Engineer: The site on this target, a YbjN domain-containing protein from Lachnospiraceae, has an arginine set among acidic residues on a strand, beside a hydrophobic patch. The binder is a nanobody, with residues numbered sequentially along each chain.

Target: MFTRKEDRLLKTLNDFYDYVTSQGIDKNAIYEETGEGFAVVSFPERGEKDCIYNIAIVFYENDNDVEIYVRKPIKDFDELTLLRKLNSLNCEYTDVTFLVDENMLTVKSHLLSQGKLENVLIKMVSDVQLAQTEFIKI

Starting binder: QVQLVESGGGLVQAGGSLRLSCAASGISFGSVDAAWYRQDPGKQRALVARIGMFGTTYYDDSVKGRFTISRDNAKNTVHLQMNSLKPEDTAVYYCNAFDYDEEQDYWGQGTQVTVSS

A model of the two together, with the target as the first chain:
Amino acid sequence: MFTRKEDRLLKTLNDFYDYVTSQGIDKNAIYEETGEGFAVVSFPERGEKDCIYNIAIVFYENDNDVEIYVRKPIKDFDELTLLRKLNSLNCEYTDVTFLVDENMLTVKSHLLSQGKLENVLIKMVSDVQLAQTEFIKI
Amino acid sequence: QVQLVESGGGLVQAGGSLRLSCAASGISFGSVDAAWYRQDPGKQRALVARIGMFGTTYYDDSVKGRFTISRDNAKNTVHLQMNSLKPEDTAVYYCNAFDYDEEQDYWGQGTQVTVSS
Repeated sequence: MFTRKEDRLLKTLNDFYDYVTSQGIDKNAIYEETGEGFAVVSFPERGEKDCIYNIAIVFYENDNDVEIYVRKPIKDFDELTLLRKLNSLNCEYTDVTFLVDENMLTVKSHLLSQGKLENVLIKMVSDVQLAQTEFIKI
Repeated sequence: QVQLVESGGGLVQAGGSLRLSCAASGISFGSVDAAWYRQDPGKQRALVARIGMFGTTYYDDSVKGRFTISRDNAKNTVHLQMNSLKPEDTAVYYCNAFDYDEEQDYWGQGTQVTVSS
């Protein structure tokens, strides 16, 4: 479905794929979707107890910011208990948002990358590690 | 055919160091998560450390600060640097790769680590 575009407008997204190539990461393990004014890349990562997280990075056309989503399925939960826990986490951590939507636990962040891929990767790794640390407790 | 081959195990005195290596063929570490597990006699394999495609790491609490997992996709290898070794680190260590497309774990044959007092 996705087509290769040599004239991609997003410098940070182009830098992302250059990084992927430079690190020997298989581009076929990365899914891309494009929309008006943005592109999303997503890929899986295995976490604790063999659960599988979906990590998505939204690159915006202005090339100044990204959104990062780290999501894992959840089922068989008490809604009130879960929402109270997520609220407590949101009081503790100021640079991410914890949420649940359609049975997906999510760490969401918005980052002013200033067109620098390094900042995106550092935040993404931090968000994944945070999700793995806190979601295992739920 | 996927094959994972561990090396670097052996006998070491407490407080010493070992570096485990895992070489893969038939699968690229660039497309998978890689991990080290340990197995004690009569017990199930337990996760020691995992590293994702983009370098996200996870460590069992008992090894945090002492062990470091790393990957070298150019050589198609994964490593576990084991420092400040303790007798309780004695176990067979297994390299693991998880293929998301096949939803399949692949395992090496294991390498023995023995830490003497």

Analyst: That arginine is the target's Arg46. The binder's CDR3 lies against it, CDR2 reaches the hydrophobic patch, and CDR1 meets the target's loop around Asp26. All the complexes here are modeled, so every binding outcome is a prediction rather than a measurement.

Engineer: The first trial changes the binder's serine 31 to arginine in CDR1 and threonine 56 to asparagine in CDR2. What happens?

Analyst: Predicted binding is essentially unchanged, so the starting design remains the baseline, the best so far. Arg31 adds a salt bridge to the target's Asp26. Asn56 keeps threonine's hydrogen bond to the target's Glu45 but stops packing against Gln129. Either both matter little or they cancel.

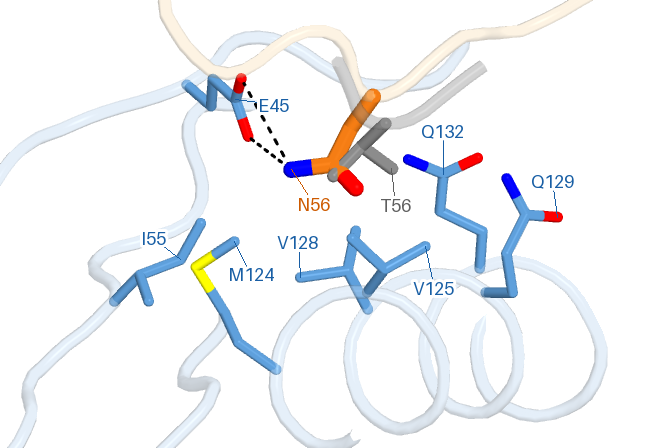
Threonine 56 to asparagine near the target's Glu45, Val128 and Gln129, with the old side chain gray, the new one orange and target residues blue. In every panel, a dashed line is a polar contact in that particular model; only those that persist from model to model count as bonds in the text.

Engineer: What about threonine 56 to leucine, with phenylalanine 98 to glutamine in CDR3?

Analyst: Predicted binding is sharply reduced. Leucine reaches the target's Val125 but has no hydroxyl, so only its backbone bonds to Glu45. Gln98 stays against Arg46 while losing the ring's contact with the target's Ile52. Either substitution could be responsible, and neither is kept.

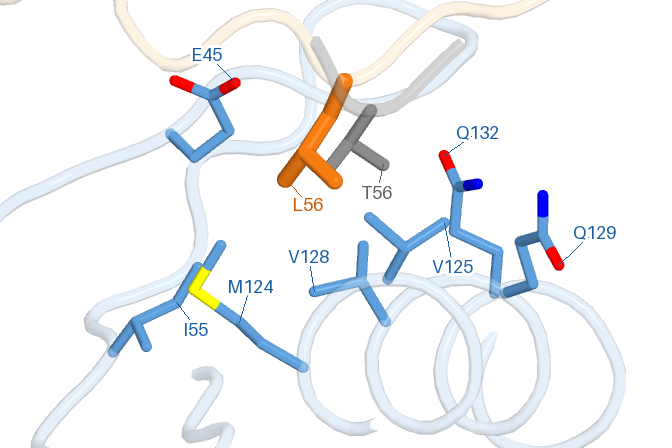
Threonine 56 to leucine, with the target's Glu45, Val125 and Val128.

Engineer: And glycine 30 to alanine, in CDR1?

Analyst: It makes no real difference to predicted binding, and the baseline stands. Glycine's backbone hydrogen bond to the target's Asp26 gives way to packing against Gly24 and Ile25, while the binder's Ser31 now bonds to the Asp26 backbone. That looks like an even trade.

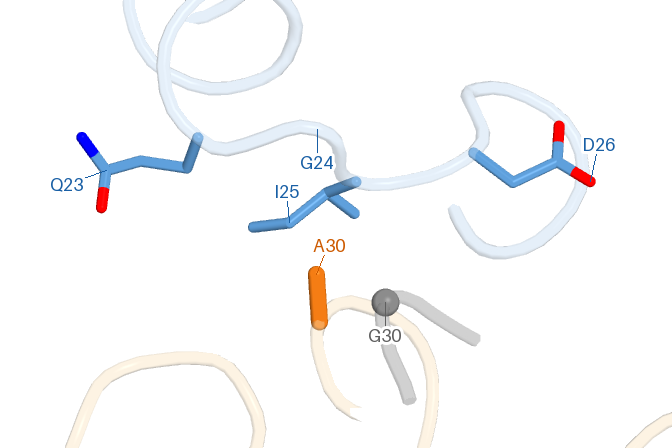
Glycine 30 to alanine beside the target's Gly24, Ile25 and Asp26.

Engineer: How does arginine 50 to histidine, in CDR2, fare?

Analyst: Predicted binding holds level, so arginine stays. Histidine gives up a salt bridge to the target's Asp50 and a hydrogen bond to the Gly47 backbone, but packs against Glu45 and bonds to the Arg46 backbone. It also removes a positive charge near Arg46, which may offset the losses.

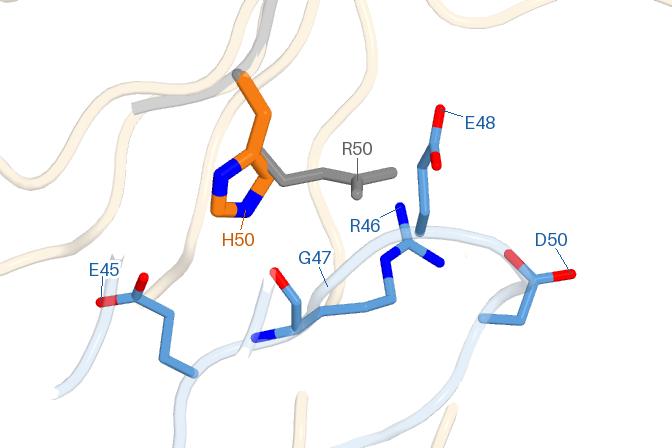
Arginine 50 to histidine near the target's Glu45, Arg46 and Asp50.

Engineer: What does glycine 52 to arginine do, also in CDR2?

Analyst: It is expected to hurt badly and is dropped. Glycine only grazes the target's Glu45, whereas arginine forms a salt bridge with it and bonds to the Arg46 backbone. However, the binder's Thr56 loses its packing against Glu45 and Val128, suggesting that the long side chain crowds its neighbors.

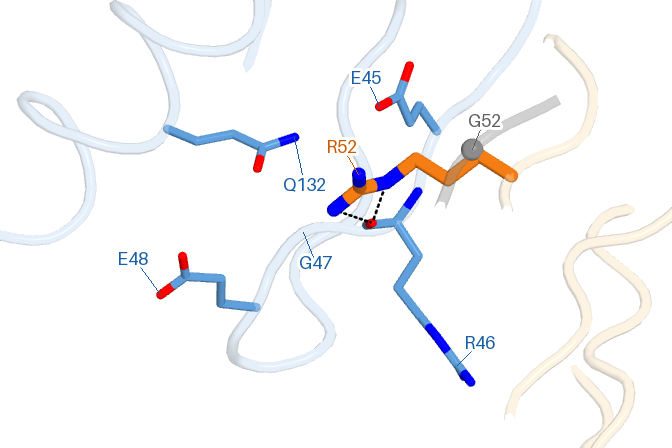
Glycine 52 to arginine, with the target's Glu45 and Arg46.

Engineer: And tyrosine 58 to histidine, at the end of CDR2?

Analyst: Predicted binding is improved, and this becomes the baseline. Tyrosine lies against the target's Glu48, while the smaller histidine makes no lasting contact. The binder's Arg50 gains packing against Gly47 and loses its salt bridge to the target's Asp50. These contacts do not clearly explain the gain.

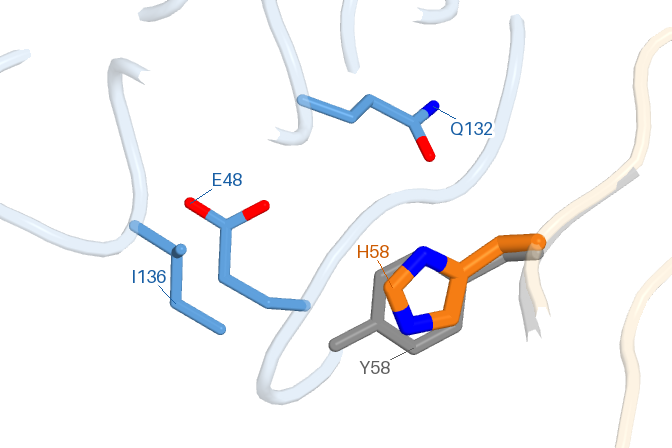
Tyrosine 58 to histidine near the target's Glu48, Gln132 and Ile136.

Engineer: On that baseline, what about glycine 52 to asparagine with phenylalanine 98 to proline?

Analyst: The pair is expected to hurt a great deal and is discarded. Asn52 hydrogen-bonds to the target's Glu45, but the binder's Thr56 again loses packing there. Proline scarcely reaches Arg46 and leaves the target's Ile52. Crowding and lost ring coverage are both plausible causes.

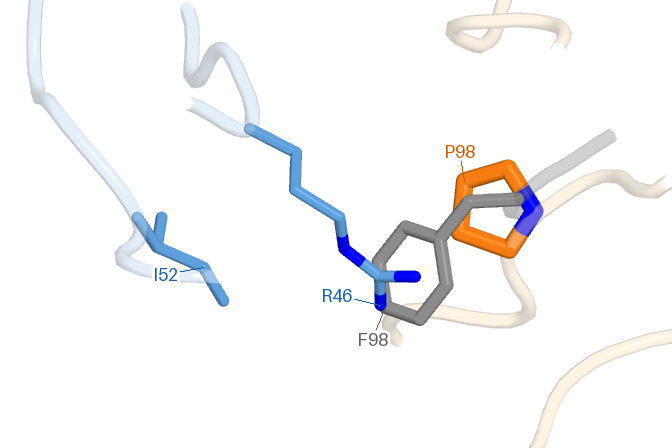
Phenylalanine 98 to proline, with the target's Arg46 and Ile52.

Engineer: Next is phenylalanine 54 to tryptophan in CDR2, with phenylalanine 98 to leucine.

Analyst: Predicted binding is greatly reduced, so the baseline holds. Phe54 sits among the target's Phe16, Tyr19, Val20, Ile25, Ile30, Phe43 and Met124. Tryptophan loses Tyr19 and Val20 and picks up Glu45, while Leu98 keeps no steady hold on the target. This trial cannot separate the two effects.

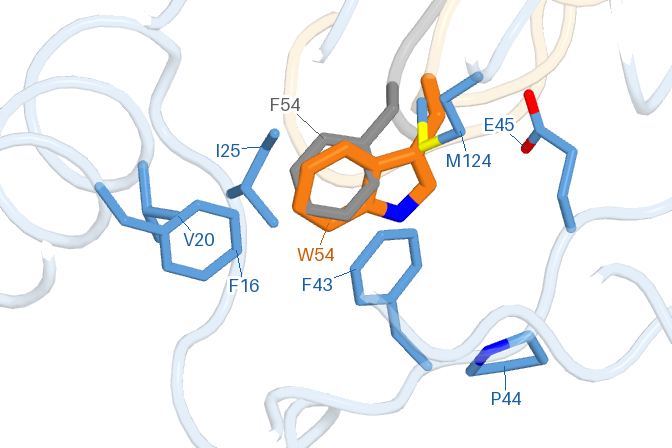
Phenylalanine 54 to tryptophan among the target's Phe16, Val20, Ile25 and Phe43.

Engineer: What comes of aspartate 105 to leucine, in CDR3?

Analyst: Predicted binding is about the same, and aspartate stays. It forms a salt bridge with the target's Arg46 but also sits near the negative Asp50. Leucine only brushes both, so losing the attraction may be balanced by losing the repulsion.

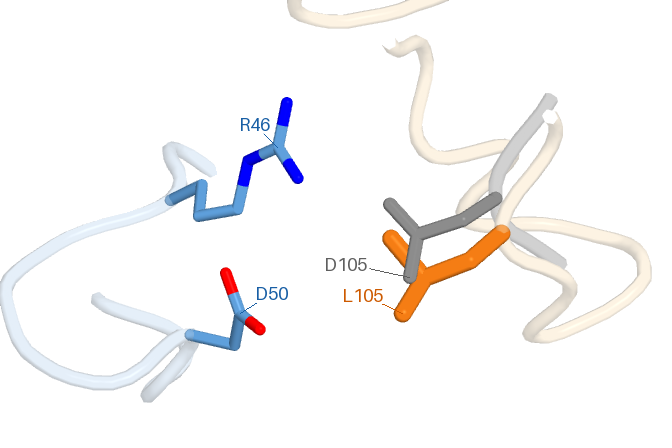
Aspartate 105 to leucine beside the target's Arg46 and Asp50.

Engineer: And threonine 56 to arginine?

Analyst: That is expected to hurt, and it is not kept. Arginine turns the hydrogen bond with the target's Glu45 into a salt bridge and adds bonds to Gln129 and Gln132. Elsewhere, the binder's Asp33 loses packing against Arg46, and its Arg50 against Gly47. Accommodating the long side chain may cost more than its bonds return.

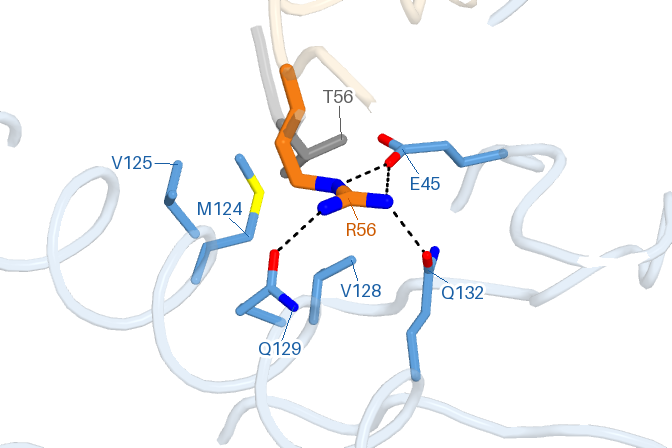
Threonine 56 to arginine, with the target's Glu45, Gln129 and Gln132.

Engineer: How about methionine 53 to leucine in CDR2, with phenylalanine 98 to tyrosine?

Analyst: Together they are expected to help, and both enter the baseline. Methionine packs against the target's Ala29 and Pro44, whereas leucine touches those and Ile25 only lightly. Tyr98 keeps a ring against Arg46, though it misses the target's Ile52 in this model. The contacts offer no clear reason for the gain, and neither substitution can take sole credit.

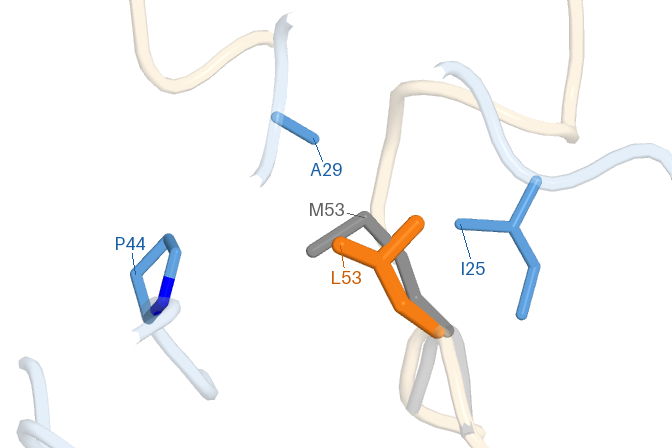
Methionine 53 to leucine near the target's Ile25, Ala29 and Pro44.

Engineer: What does phenylalanine 54 to tryptophan do by itself?

Analyst: Predicted binding is reduced by a wide margin, so phenylalanine stays. Tryptophan keeps most of the hydrophobic contacts but again loses the target's Tyr19 and meets Glu45. The binder's Asp33 and Arg50 also end up near like charges, the target's Glu45 and Arg46 respectively. The larger ring probably fits the pocket poorly and shifts the interface.

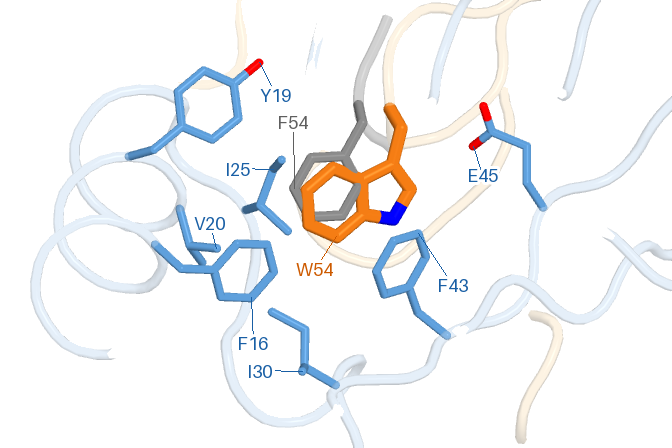
Phenylalanine 54 to tryptophan, with the target's Tyr19, Ile30, Phe43 and Glu45.

Engineer: And phenylalanine 54 to proline, with aspartate 105 to glutamine?

Analyst: This pair is expected to hurt severely and is set aside. Proline reaches only Phe16 and Phe43 in the target's pocket. Gln105 replaces the salt bridge with hydrogen bonds to the target's Arg46 and Asp50. Since leucine is tolerated at 105, the underfilled pocket is the likelier cause.

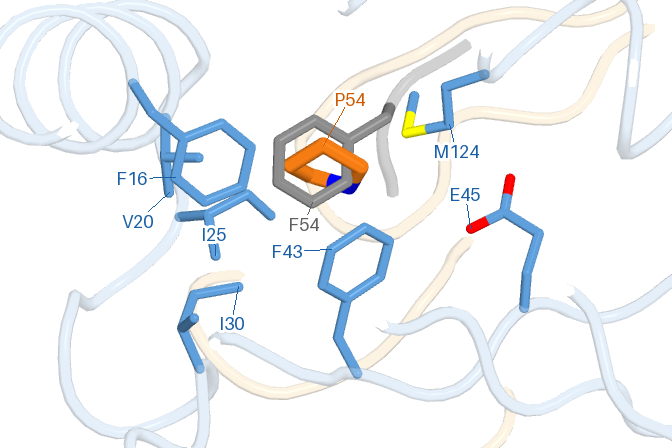
Phenylalanine 54 to proline among the target's Phe16, Val20, Phe43 and Met124.

Engineer: What about arginine 50 to glutamate?

Analyst: Predicted binding is reduced, and the baseline stands. Glutamate gains a salt bridge to the target's Arg46, but loses the hydrogen bonds that the binder's arginine now makes to the Arg46 backbone and Gln132. Unlike arginine or histidine, it cannot donate to that backbone, and its charge may be unwelcome in such acidic surroundings.

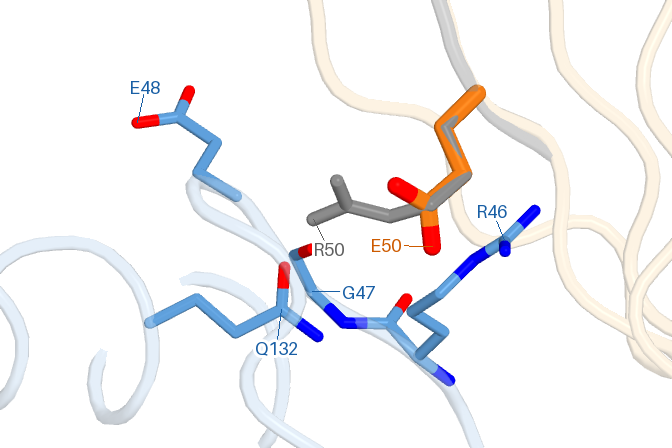
Arginine 50 to glutamate near the target's Arg46, Gly47, Glu48 and Gln132.

Engineer: How do phenylalanine 54 to leucine and tyrosine 98 to histidine fare?

Analyst: They are expected to hurt, so neither is carried forward. Leucine is still hydrophobic but no longer reaches the target's Val20, Ile30 or Met124. His98 rests against Arg46 as tyrosine does. The lost contacts point to position 54, though the pairing leaves that uncertain.

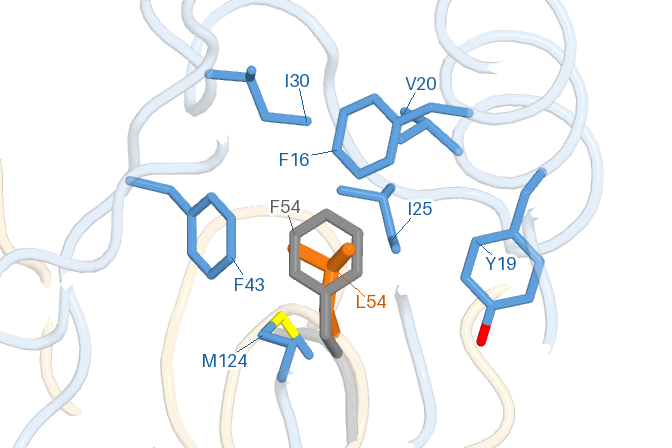
Phenylalanine 54 to leucine, with the target's Val20, Ile30, Phe43 and Met124.

Engineer: And tyrosine 100 to histidine, in CDR3?

Analyst: It is expected to help and becomes the baseline. Histidine keeps tyrosine's packing against the target's Pro44, Glu45, Arg46 and Ile52, without the hydrogen bond to the Arg46 backbone. The binder's Asp33 gains packing against Glu45. The smaller ring may simply fit more comfortably.

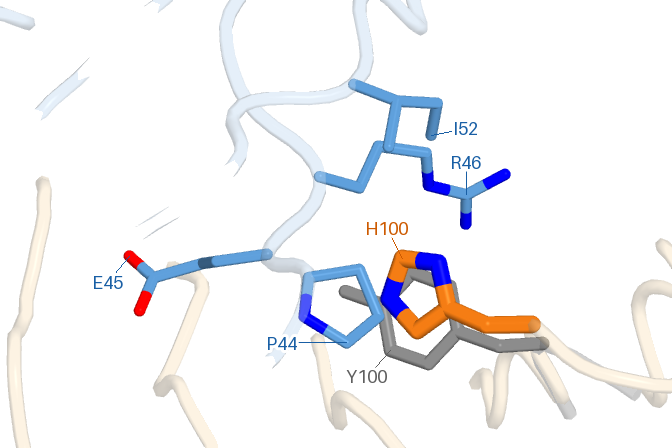
Tyrosine 100 to histidine beside the target's Pro44, Glu45, Arg46 and Ile52.

Engineer: What happens with tyrosine 98 to glutamate?

Analyst: Predicted binding is reduced, and tyrosine stays. In this baseline its ring covers the target's Arg46 and Ile52. Glutamate forms a salt bridge with Arg46 but leaves Ile52, and the binder's Arg50 loses its hydrogen bonds to the Arg46 backbone and Gln132. A broad ring apparently suits this spot better than a complementary charge.

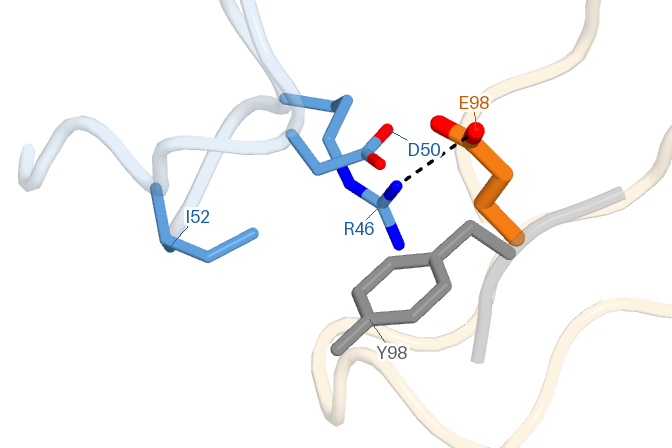
Tyrosine 98 to glutamate, with the target's Arg46, Asp50 and Ile52.

Engineer: Which design is best overall?

Analyst: The one combining methionine 53 to leucine, tyrosine 58 to histidine, phenylalanine 98 to tyrosine and tyrosine 100 to histidine. Its predicted binding is greatly improved over the start, and its interface is modeled with confidence.

Final binder: QVQLVESGGGLVQAGGSLRLSCAASGISFGSVDAAWYRQDPGKQRALVARIGLFGTTHYDDSVKGRFTISRDNAKNTVHLQMNSLKPEDTAVYYCNAYDHDEEQDYWGQGTQVTVSS

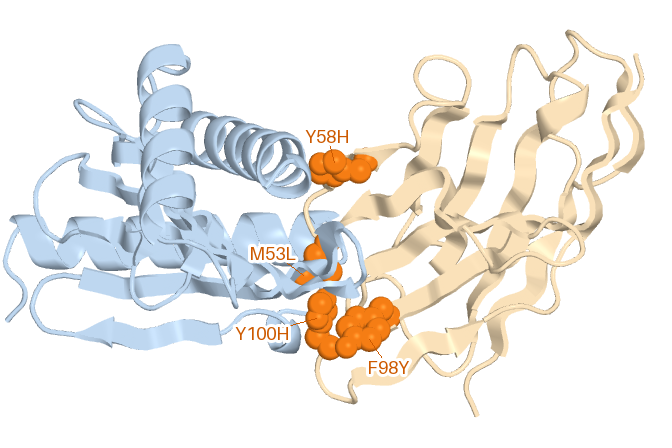
The whole final complex, with the target pale blue, the binder pale orange and the side chains that differ from the start as orange spheres.

Engineer: So what does this target want from a binder?

Analyst: The predictions favor phenylalanine at binder position 54, filling the hydrophobic pocket. Every design with something larger or smaller there fares worse. They also favor rings against the target's Arg46 and Ile52, with tyrosine at 98 and histidine at 100.

Along the target's Glu45 and Arg46, the models prefer glycine at binder position 52, a compact polar residue such as threonine at 56, and a hydrogen-bond donor, arginine or histidine, at 50. Histidine is favored over tyrosine at 58, and leucine at 53 is supported only alongside Tyr98. Positions 30 and 105 look tolerant, as may 31.

The main thing to avoid is sacrificing fit for a charge pair. Arginine at 52 or 56 and glutamate at 50 or 98 each add a salt bridge, and each reduces predicted binding.